# Designing a minibinder for an Alveolata PH domain-containing protein

Target sequence: MMTDNIVISREEIVKEGWLSKQSRFLRDWRRRWFILTPHYLASFRKQGQYTNPTEILRLRDCSTVKSADDEVHKDNAFRVDTPGRVFFLVADTTADKESWIGHIGRQMVRPSVMTDYDDGMEQ

Starting binder: EEEIISKKELSKIISKETFESLVKLAKEKVNGDQYIEIEFPLKNGYSLTIKIEPDPLKPGKYKATFKLKKLKEVKQ

Folding the sequences together gives this model.
Amino acid sequence: MMTDNIVISREEIVKEGWLSKQSRFLRDWRRRWFILTPHYLASFRKQGQYTNPTEILRLRDCSTVKSADDEVHKDNAFRVDTPGRVFFLVADTTADKESWIGHIGRQMVRPSVMTDYDDGMEQ
Amino acid sequence: EEEIISKKELSKIISKETFESLVKLAKEKVNGDQYIEIEFPLKNGYSLTIKIEPDPLKPGKYKATFKLKKLKEVKQ
């Protein structure tokens, strides 16, 4: 597993910013700096941190990204599902929530076959 | 505010080309028994959720569900 030592190139960053993430066992909400690339969604304790992530989600393993306000009883909430876990996330504004959902969804559906036709125009 | 809609009703909200592009992308994500559910915020004030899952009544086939939701608008 490469979760311990990922290297993030700034050129790969699709979106980054603060989100509140529900912790796995205590279910409390913790602010984390999130970075989205074409390959993963990763969280960190500090803005500008590019190593030692607290979580790494490989986008190829993700099946779901959608609104989750009603499930967690918070405005601006969304979820990202992997085979073993659902990640509940809360953005600071409605616009930021929609931007995260849209960007994550577009990266999730980038098939390798389509990259063969578009000299880097995946988006 | 969320609803399952027919293709006919959907065509009143987004273009056929946009819809077909999103469906094609979602189908390429699906693999085997894995299902997907992806919400796509649209620029027209709606979001389209596409769910593709195995059809329990037709082995080896998939069922697609489309939900259109009006986005909550907070003017900034």
């Amino acid at each position: 597993m490469m979760t311990d030592n990922i290297v993030i190139s700034r050129e790969e960053i699709v979106k980054e910013g603060w989100l509140s993430k529900q912790s796995r066992f205590l279910r409390d909400w913790r602010r984390r700096w999130f970075i989205l690339t074409p390959h993963y969604l990763a969280s960190f304790r500090k803005q500008g941190q590019y190593t030692n992530p607290t979580e790494i989600l490989r986008l190829r393993d993700c099946s779901t990204v959608k609104s989750a306000d009603d499930e967690v009883h918070k405005d601006n909430a969304f979820r990202v599902d992997t085979p073993g876990r659902v990640f509940f996330l809360v953005a600071d504004t409605t616009a930021d929530k929609e931007s995260w959902i849209g960007h994550i969804g577009r990266q999730m559906v980038r098939p390798s076959v389509m990259t063969d036709y578009d000299d880097g125009m995946e988006q | 505010e969320e609803e399952i809609i027919s293709k006919k009703e959907l065509s009143k909200i987004i273009s056929k080309e946009t819809f077909e592009s999103l469906v094609k992308l979602a189908k390429e994500k699906v693999n085997g028994d894995q299902y997907i559910e992806i919400e796509f915020p649209l620029k027209n004030g709606y979001s389209l959720t596409i769910k593709i899952e195995p059809d329990p009544l037709k082995p080896g086939k998939y069922k697609a569900t489309f939900k259109l939701k009006k986005l909550k608008e907070v003017k900034q």

All structures and binding effects here are model predictions, so experiments could tell a different story.

## The binder's helices

In the binder, Lys29 on helix 2 hydrogen-bonds to the backbone of target Leu59, Arg60 and Cys62, while loop residue Val74 grazes target Thr94. Do p.Lys29Gln and p.Val74Tyr leave affinity intact?

Result: No, predicted affinity drops. The binder shifts, Gln29 keeps only the Arg60 bond, and Tyr74 finds no lasting contact. Shorter, uncharged glutamine may suit this backbone less well, though either substitution could be responsible.

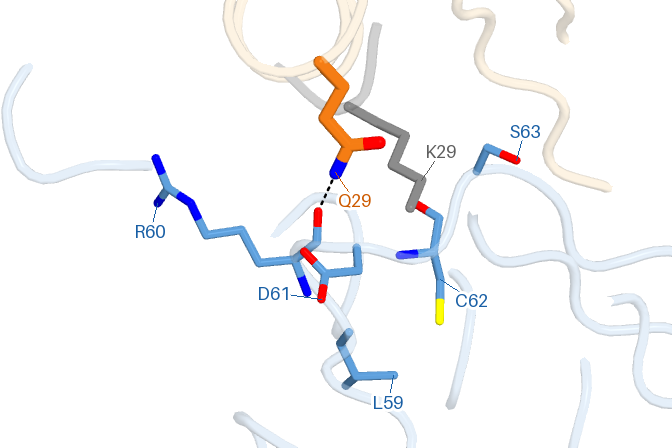
Binder p.Lys29Gln near target Leu59 to Ser63, with the old side chain gray, the new one orange and target residues blue. In every panel, a dashed line is a polar contact in that particular model; the discussion ignores those that don't recur across predictions.

Binder Leu10, in helix 1, has no stable target contact. What does p.Leu10Ala do to binding?

Result: It enhances predicted binding, and this candidate becomes the parent sequence. Ala10 also stays clear of the target. Binder Ile36 now rests against target Ser63, but the contacts offer no clear explanation.

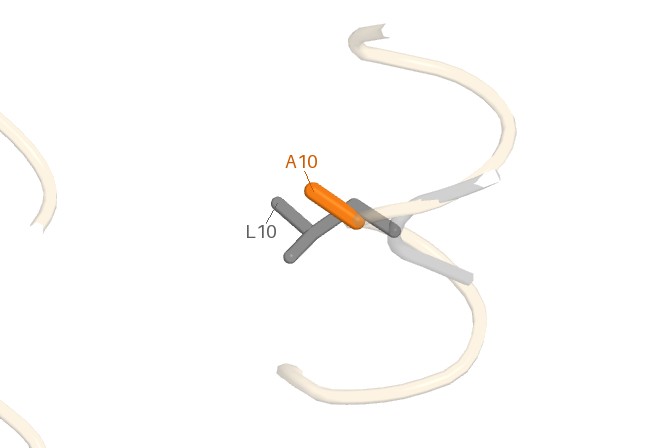
Binder p.Leu10Ala, with no target residue near enough to draw.

## The paired strands

Binder Glu37, on strand 2, pairs backbone to backbone with target Ser63 and Val65 and forms a salt bridge with Lys66. Binder Lys12 makes no contact. After p.Lys12Ile and p.Glu37Leu, how well does the candidate bind?

Result: Probably far less well. No reliable pose emerges. Leucine cannot form the salt bridge, a plausible cause, although Ile12 may contribute.

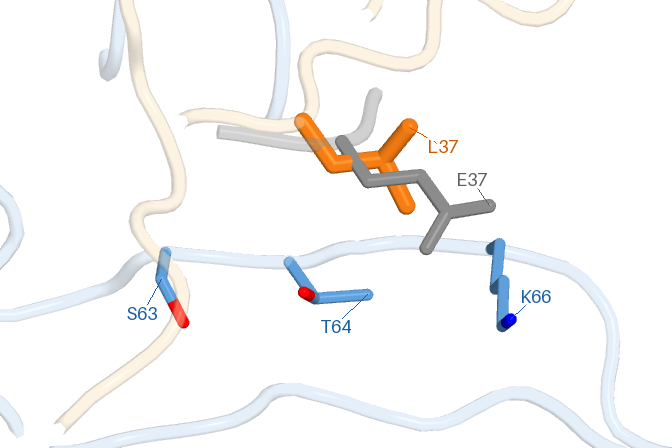
Binder p.Glu37Leu beside target Ser63, Thr64 and Lys66.

Further along strand 2, binder Pro41 lies against target Glu98, Ile101 and Gly102. What would you expect from p.Pro41Ile with p.Glu37Ser, which again replaces the salt-bridging glutamate?

Result: Probably weaker binding. In a shifted pose, Ser37 keeps the strand pairing but loses target Lys66, and Ile41 loses target Gly102. Either loss could matter.

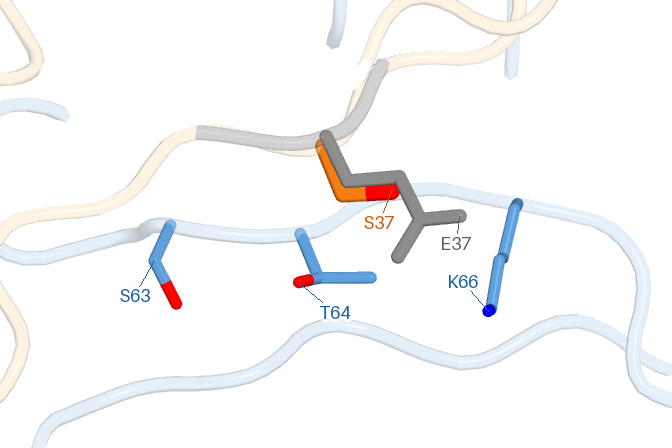
Binder p.Glu37Ser beside target Ser63, Thr64 and Lys66.

Binder Glu39 pairs with target Val65, touches Lys66 and Ile101, and hydrogen-bonds to the backbone and side chain of Ser67. Does p.Glu39Met preserve affinity?

Result: No, predicted affinity falls sharply. Met39 keeps the pairing and packing but makes neither bond to Ser67. This spot apparently needs a good hydrogen-bond acceptor.

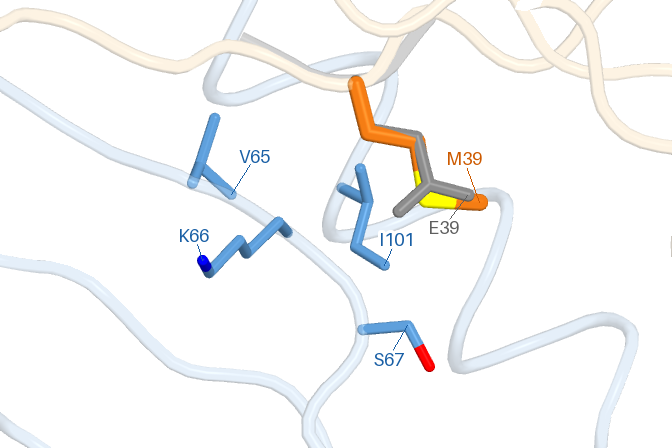
Binder p.Glu39Met among target Val65, Lys66, Ser67 and Ile101.

## Helix 2 and the neighboring strands

Binder Lys29 now bonds to the backbone of target Arg60 and Cys62, and both it and binder Ile36 touch target Ser63. What do p.Lys29Ala and p.Ile36Phe do to binding?

Result: They severely impair predicted binding. The pose moves and Ala29 loses the target, while Phe36 still meets Ser63. The missing hydrogen bonds are a likely cause, but the bulky ring may share the blame.

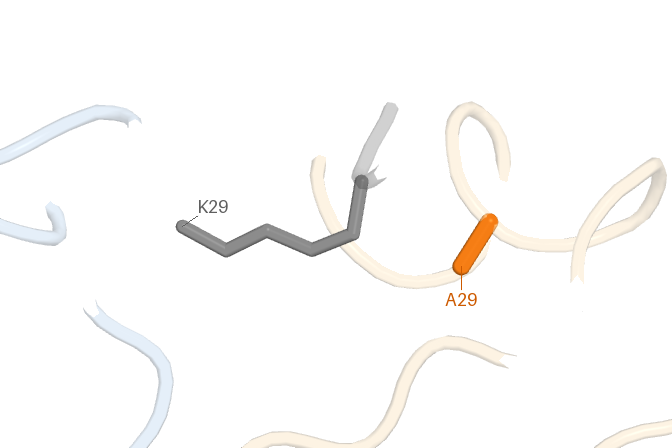
Binder p.Lys29Ala, with no target residue within drawing range.

Besides backbone-bonding Lys29, the binder has Lys69 on strand 4, brushing target Ser67, and Ile14 in a loop, without contacts. After p.Ile14Met, p.Lys29Arg and p.Lys69Arg, how well does it bind?

Result: Probably better, making this the new parent sequence. Arg29 bonds to the backbone of target Leu59, Arg60, Cys62 and Met108, plausibly because arginine donates hydrogen bonds in several directions. Arg69 forms a salt bridge with target Glu98, though near the like charge of Lys97, and Met14 grazes target Asp119. The pose shifts, and binder Glu39 keeps only its backbone-directed bond to Ser67. No single substitution can be credited.

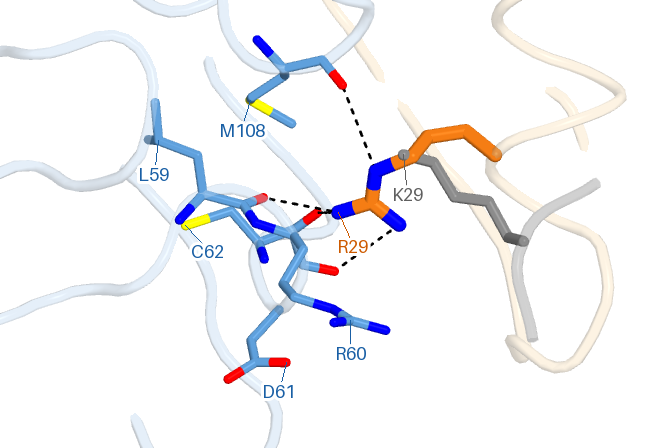
Binder p.Lys29Arg near target Leu59, Arg60, Cys62 and Met108.

In the binder, Glu17 has no contact, Ile36 touches target Ser63, and Arg69 pairs with target Glu98. What would you expect from p.Glu17Leu, p.Ile36Tyr and p.Arg69Asn?

Result: Probably much weaker binding, with no dependable pose. Crowding by tyrosine and removal of the salt bridge are both possible reasons.

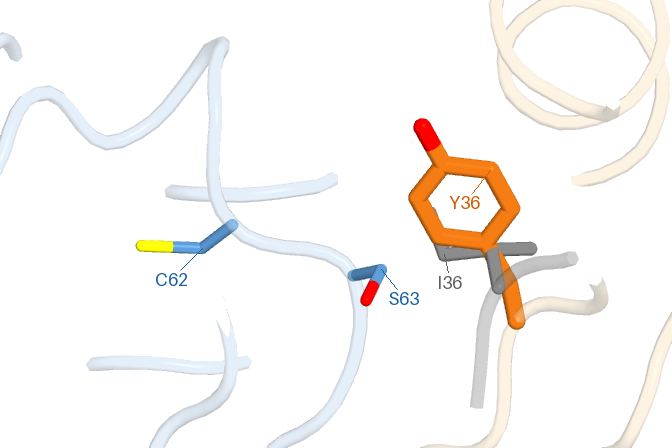
Binder p.Ile36Tyr beside target Cys62 and Ser63.

Binder Glu39 bonds to the backbone of target Ser67 but lies near negatively charged target Glu98. The binder's terminal Gln76 makes no contact. Do p.Glu39Arg and p.Gln76Leu leave affinity intact?

Result: No, predicted affinity plunges, and the binder cannot be placed reliably. Arginine might complement Glu98, but like methionine it probably cannot replace glutamate as an acceptor. The effect of Leu76 is not separable.

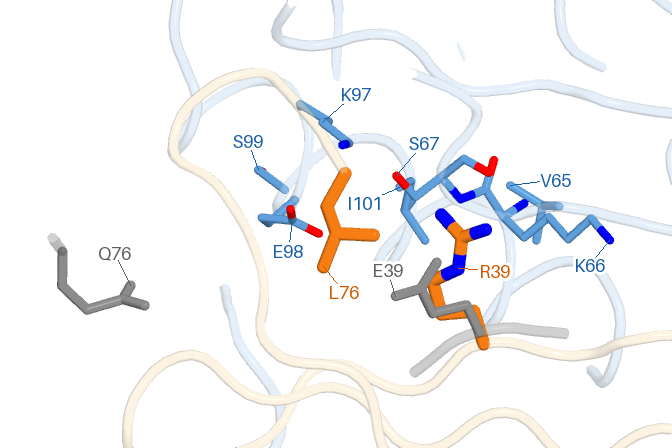
Binder p.Glu39Arg and p.Gln76Leu, with target Val65 to Ser67, Lys97 to Ser99 and Ile101 drawn.

## The ends of strand 2

Binder Ile36 rests on target Ser63. What does p.Ile36Gln alone do to binding?

Result: It greatly impairs predicted binding. The binder moves, and Gln36 only skims target Cys62 and Ser63. A branched, nonpolar side chain may be better at holding this end of the strand in place.

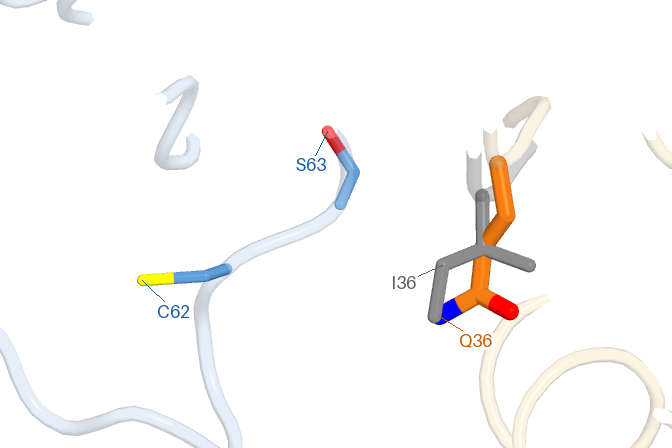
Binder p.Ile36Gln beside target Cys62 and Ser63.

Binder Pro41 sits against target Glu98, Ile101 and Gly102 and now also meets Glu122 in the target's tail. After p.Pro41Asn, how well does the candidate bind?

Result: Probably far less well. In an altered pose, Asn41 bonds to the backbone of Glu98 but loses the other three partners. Proline's compact ring seems to fit this helix surface better than either asparagine or isoleucine.

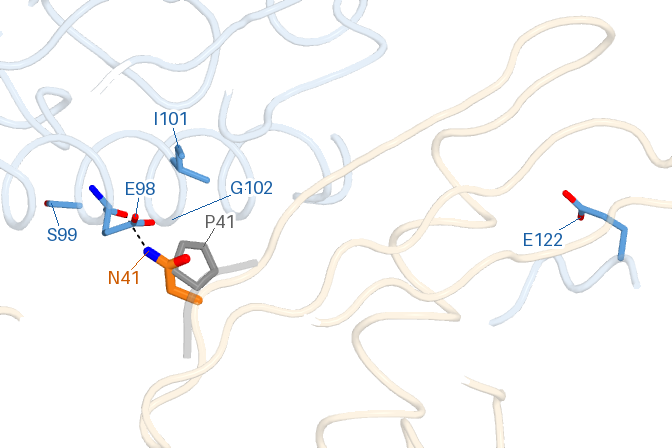
Binder p.Pro41Asn near target Glu98, Ile101, Gly102 and Glu122.

Binder Leu42 contacts target Gly120 and Met121. What would you expect from p.Leu42Pro?

Result: Probably much weaker binding. Pro42 touches target Glu98 instead, and as the pose shifts, binder Arg29 loses its bonds to target Leu59 and Met108. A second consecutive proline may distort the strand.

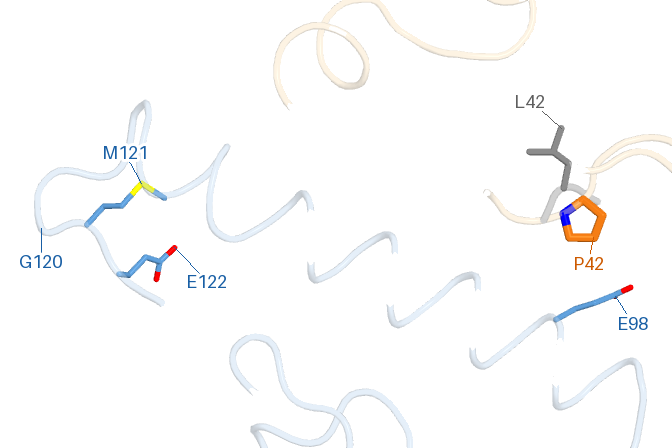
Binder p.Leu42Pro near target Glu98 and Gly120 to Glu122.

## Around the loop before strand 2

Binder Tyr35 lightly touches target Ser63, Thr64 and Asp81, Ile36 leans on Ser63, and Glu17 has no partner. Do p.Glu17Leu, p.Tyr35Asn and p.Ile36Asn preserve affinity?

Result: No, predicted affinity drops steeply, and no trustworthy pose appears. A polar residue at 36 is suspect, given the glutamine outcome, but the other substitutions may contribute.

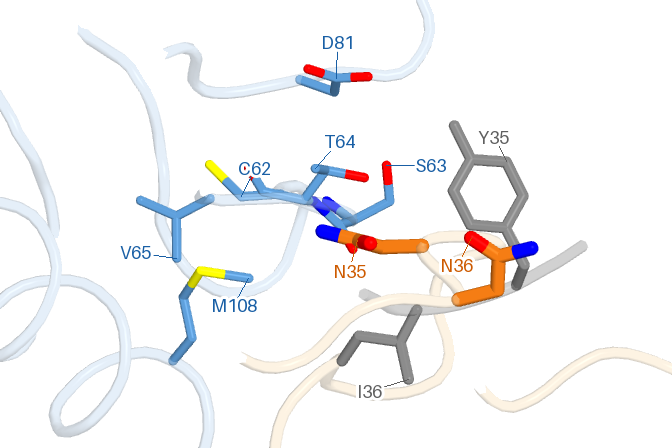
Binder p.Tyr35Asn and p.Ile36Asn near target Cys62 to Val65, Asp81 and Met108.

Binder Ala26, in helix 2, makes no contact, while Tyr35 and Ile36 both reach target Ser63. What do p.Ala26Phe, p.Tyr35Pro and p.Ile36Asn do to binding?

Result: They impair predicted binding. Phe26 finds no partner, and Pro35 and Asn36 make only glancing contacts. The pose shifts, costing binder Arg29 its bonds to target Leu59 and Arg60. Polarity at 36 may again be unsettling the fit.

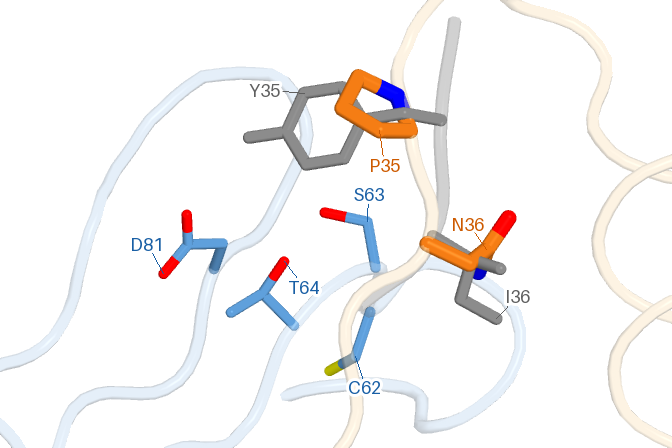
Binder p.Tyr35Pro and p.Ile36Asn beside target Cys62 to Thr64 and Asp81.

Binder Ser21, in helix 2, has no lasting contact, and Ile36 still lies on target Ser63. After p.Ser21Leu and p.Ile36Val, how well does the candidate bind?

Result: Probably better, and it becomes the parent sequence. Val36 lightly touches target Ser63 and Met108, binder Arg29 packs against Met108 instead of Arg60, and Leu21 makes no stable contact. Valine stays branched and nonpolar, while leucine may stabilize the helix, so either could help.

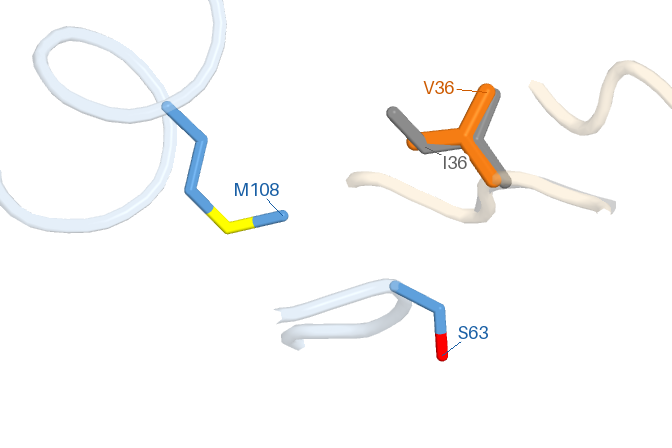
Binder p.Ile36Val near target Ser63 and Met108.

Binder Tyr35 still skims target Ser63, Thr64 and Asp81. What would you expect from p.Tyr35Pro alone?

Result: Probably little change, and the parent sequence stays. Pro35 grazes only Ser63, while binder Phe40 and Pro41 gain contacts with the target's tail. The tyrosine ring appears dispensable.

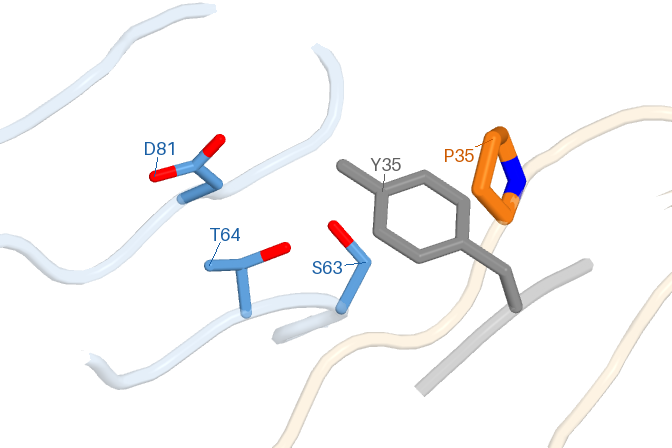
Binder p.Tyr35Pro near target Ser63, Thr64 and Asp81.

Binder Glu37 forms its salt bridge with target Lys66, Pro41 lies on target Glu98, Ile101 and Gly102, and Lys72 pairs with target Asp69 and Asp75. Do p.Glu37Tyr, p.Pro41Thr and p.Lys72Ile leave affinity intact?

Result: No, predicted affinity falls heavily, with no credible pose. Two charged anchors and the proline ring vanish together, so the cause cannot be narrowed down.

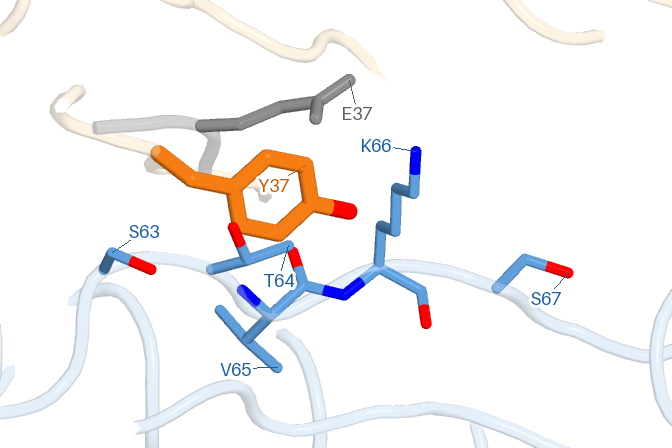
Binder p.Glu37Tyr beside target Ser63 to Ser67.

## The whole interface

The best design carries p.Leu10Ala, p.Ile14Met, p.Ser21Leu, p.Lys29Arg, p.Ile36Val and p.Lys69Arg. It is predicted to bind far better than the starting binder, with a confidently modelled interface.

Final sequence: EEEIISKKEASKIMSKETFELLVKLAKERVNGDQYVEIEFPLKNGYSLTIKIEPDPLKPGKYKATFKLRKLKEVKQ

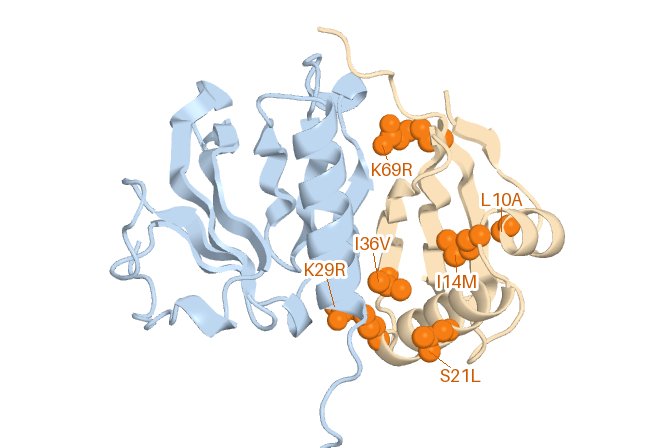
The final complex, with the target pale blue, the binder pale orange and side chains that differ from the start as orange spheres.

The predictions favor a binder strand paired with target Ser63 and Val65, carrying glutamate at 37 for target Lys66 and at 39 for the backbone of target Ser67. They favor a small, branched, nonpolar residue at binder position 36, and proline at 41 against target Glu98, Ile101 and Gly102.

Binder position 29 appears to need a long, positive hydrogen-bond donor, with arginine reaching the backbone of target Leu59, Cys62 and Met108. Nonpolar binder Leu25 and Ile38 cover the patch around target Met108 and Val109, and binder Lys72 complements target Asp69 and Asp75, though none of these three was varied alone. Position 35 is more forgiving.

The predictions argue against polar or aromatic residues at 36, shorter side chains at 29, proline at 42, and replacing Glu37, Glu39 or Pro41. The evidence is clearest at 36, 39, 41 and 42, where single substitutions each sharply weaken predicted binding.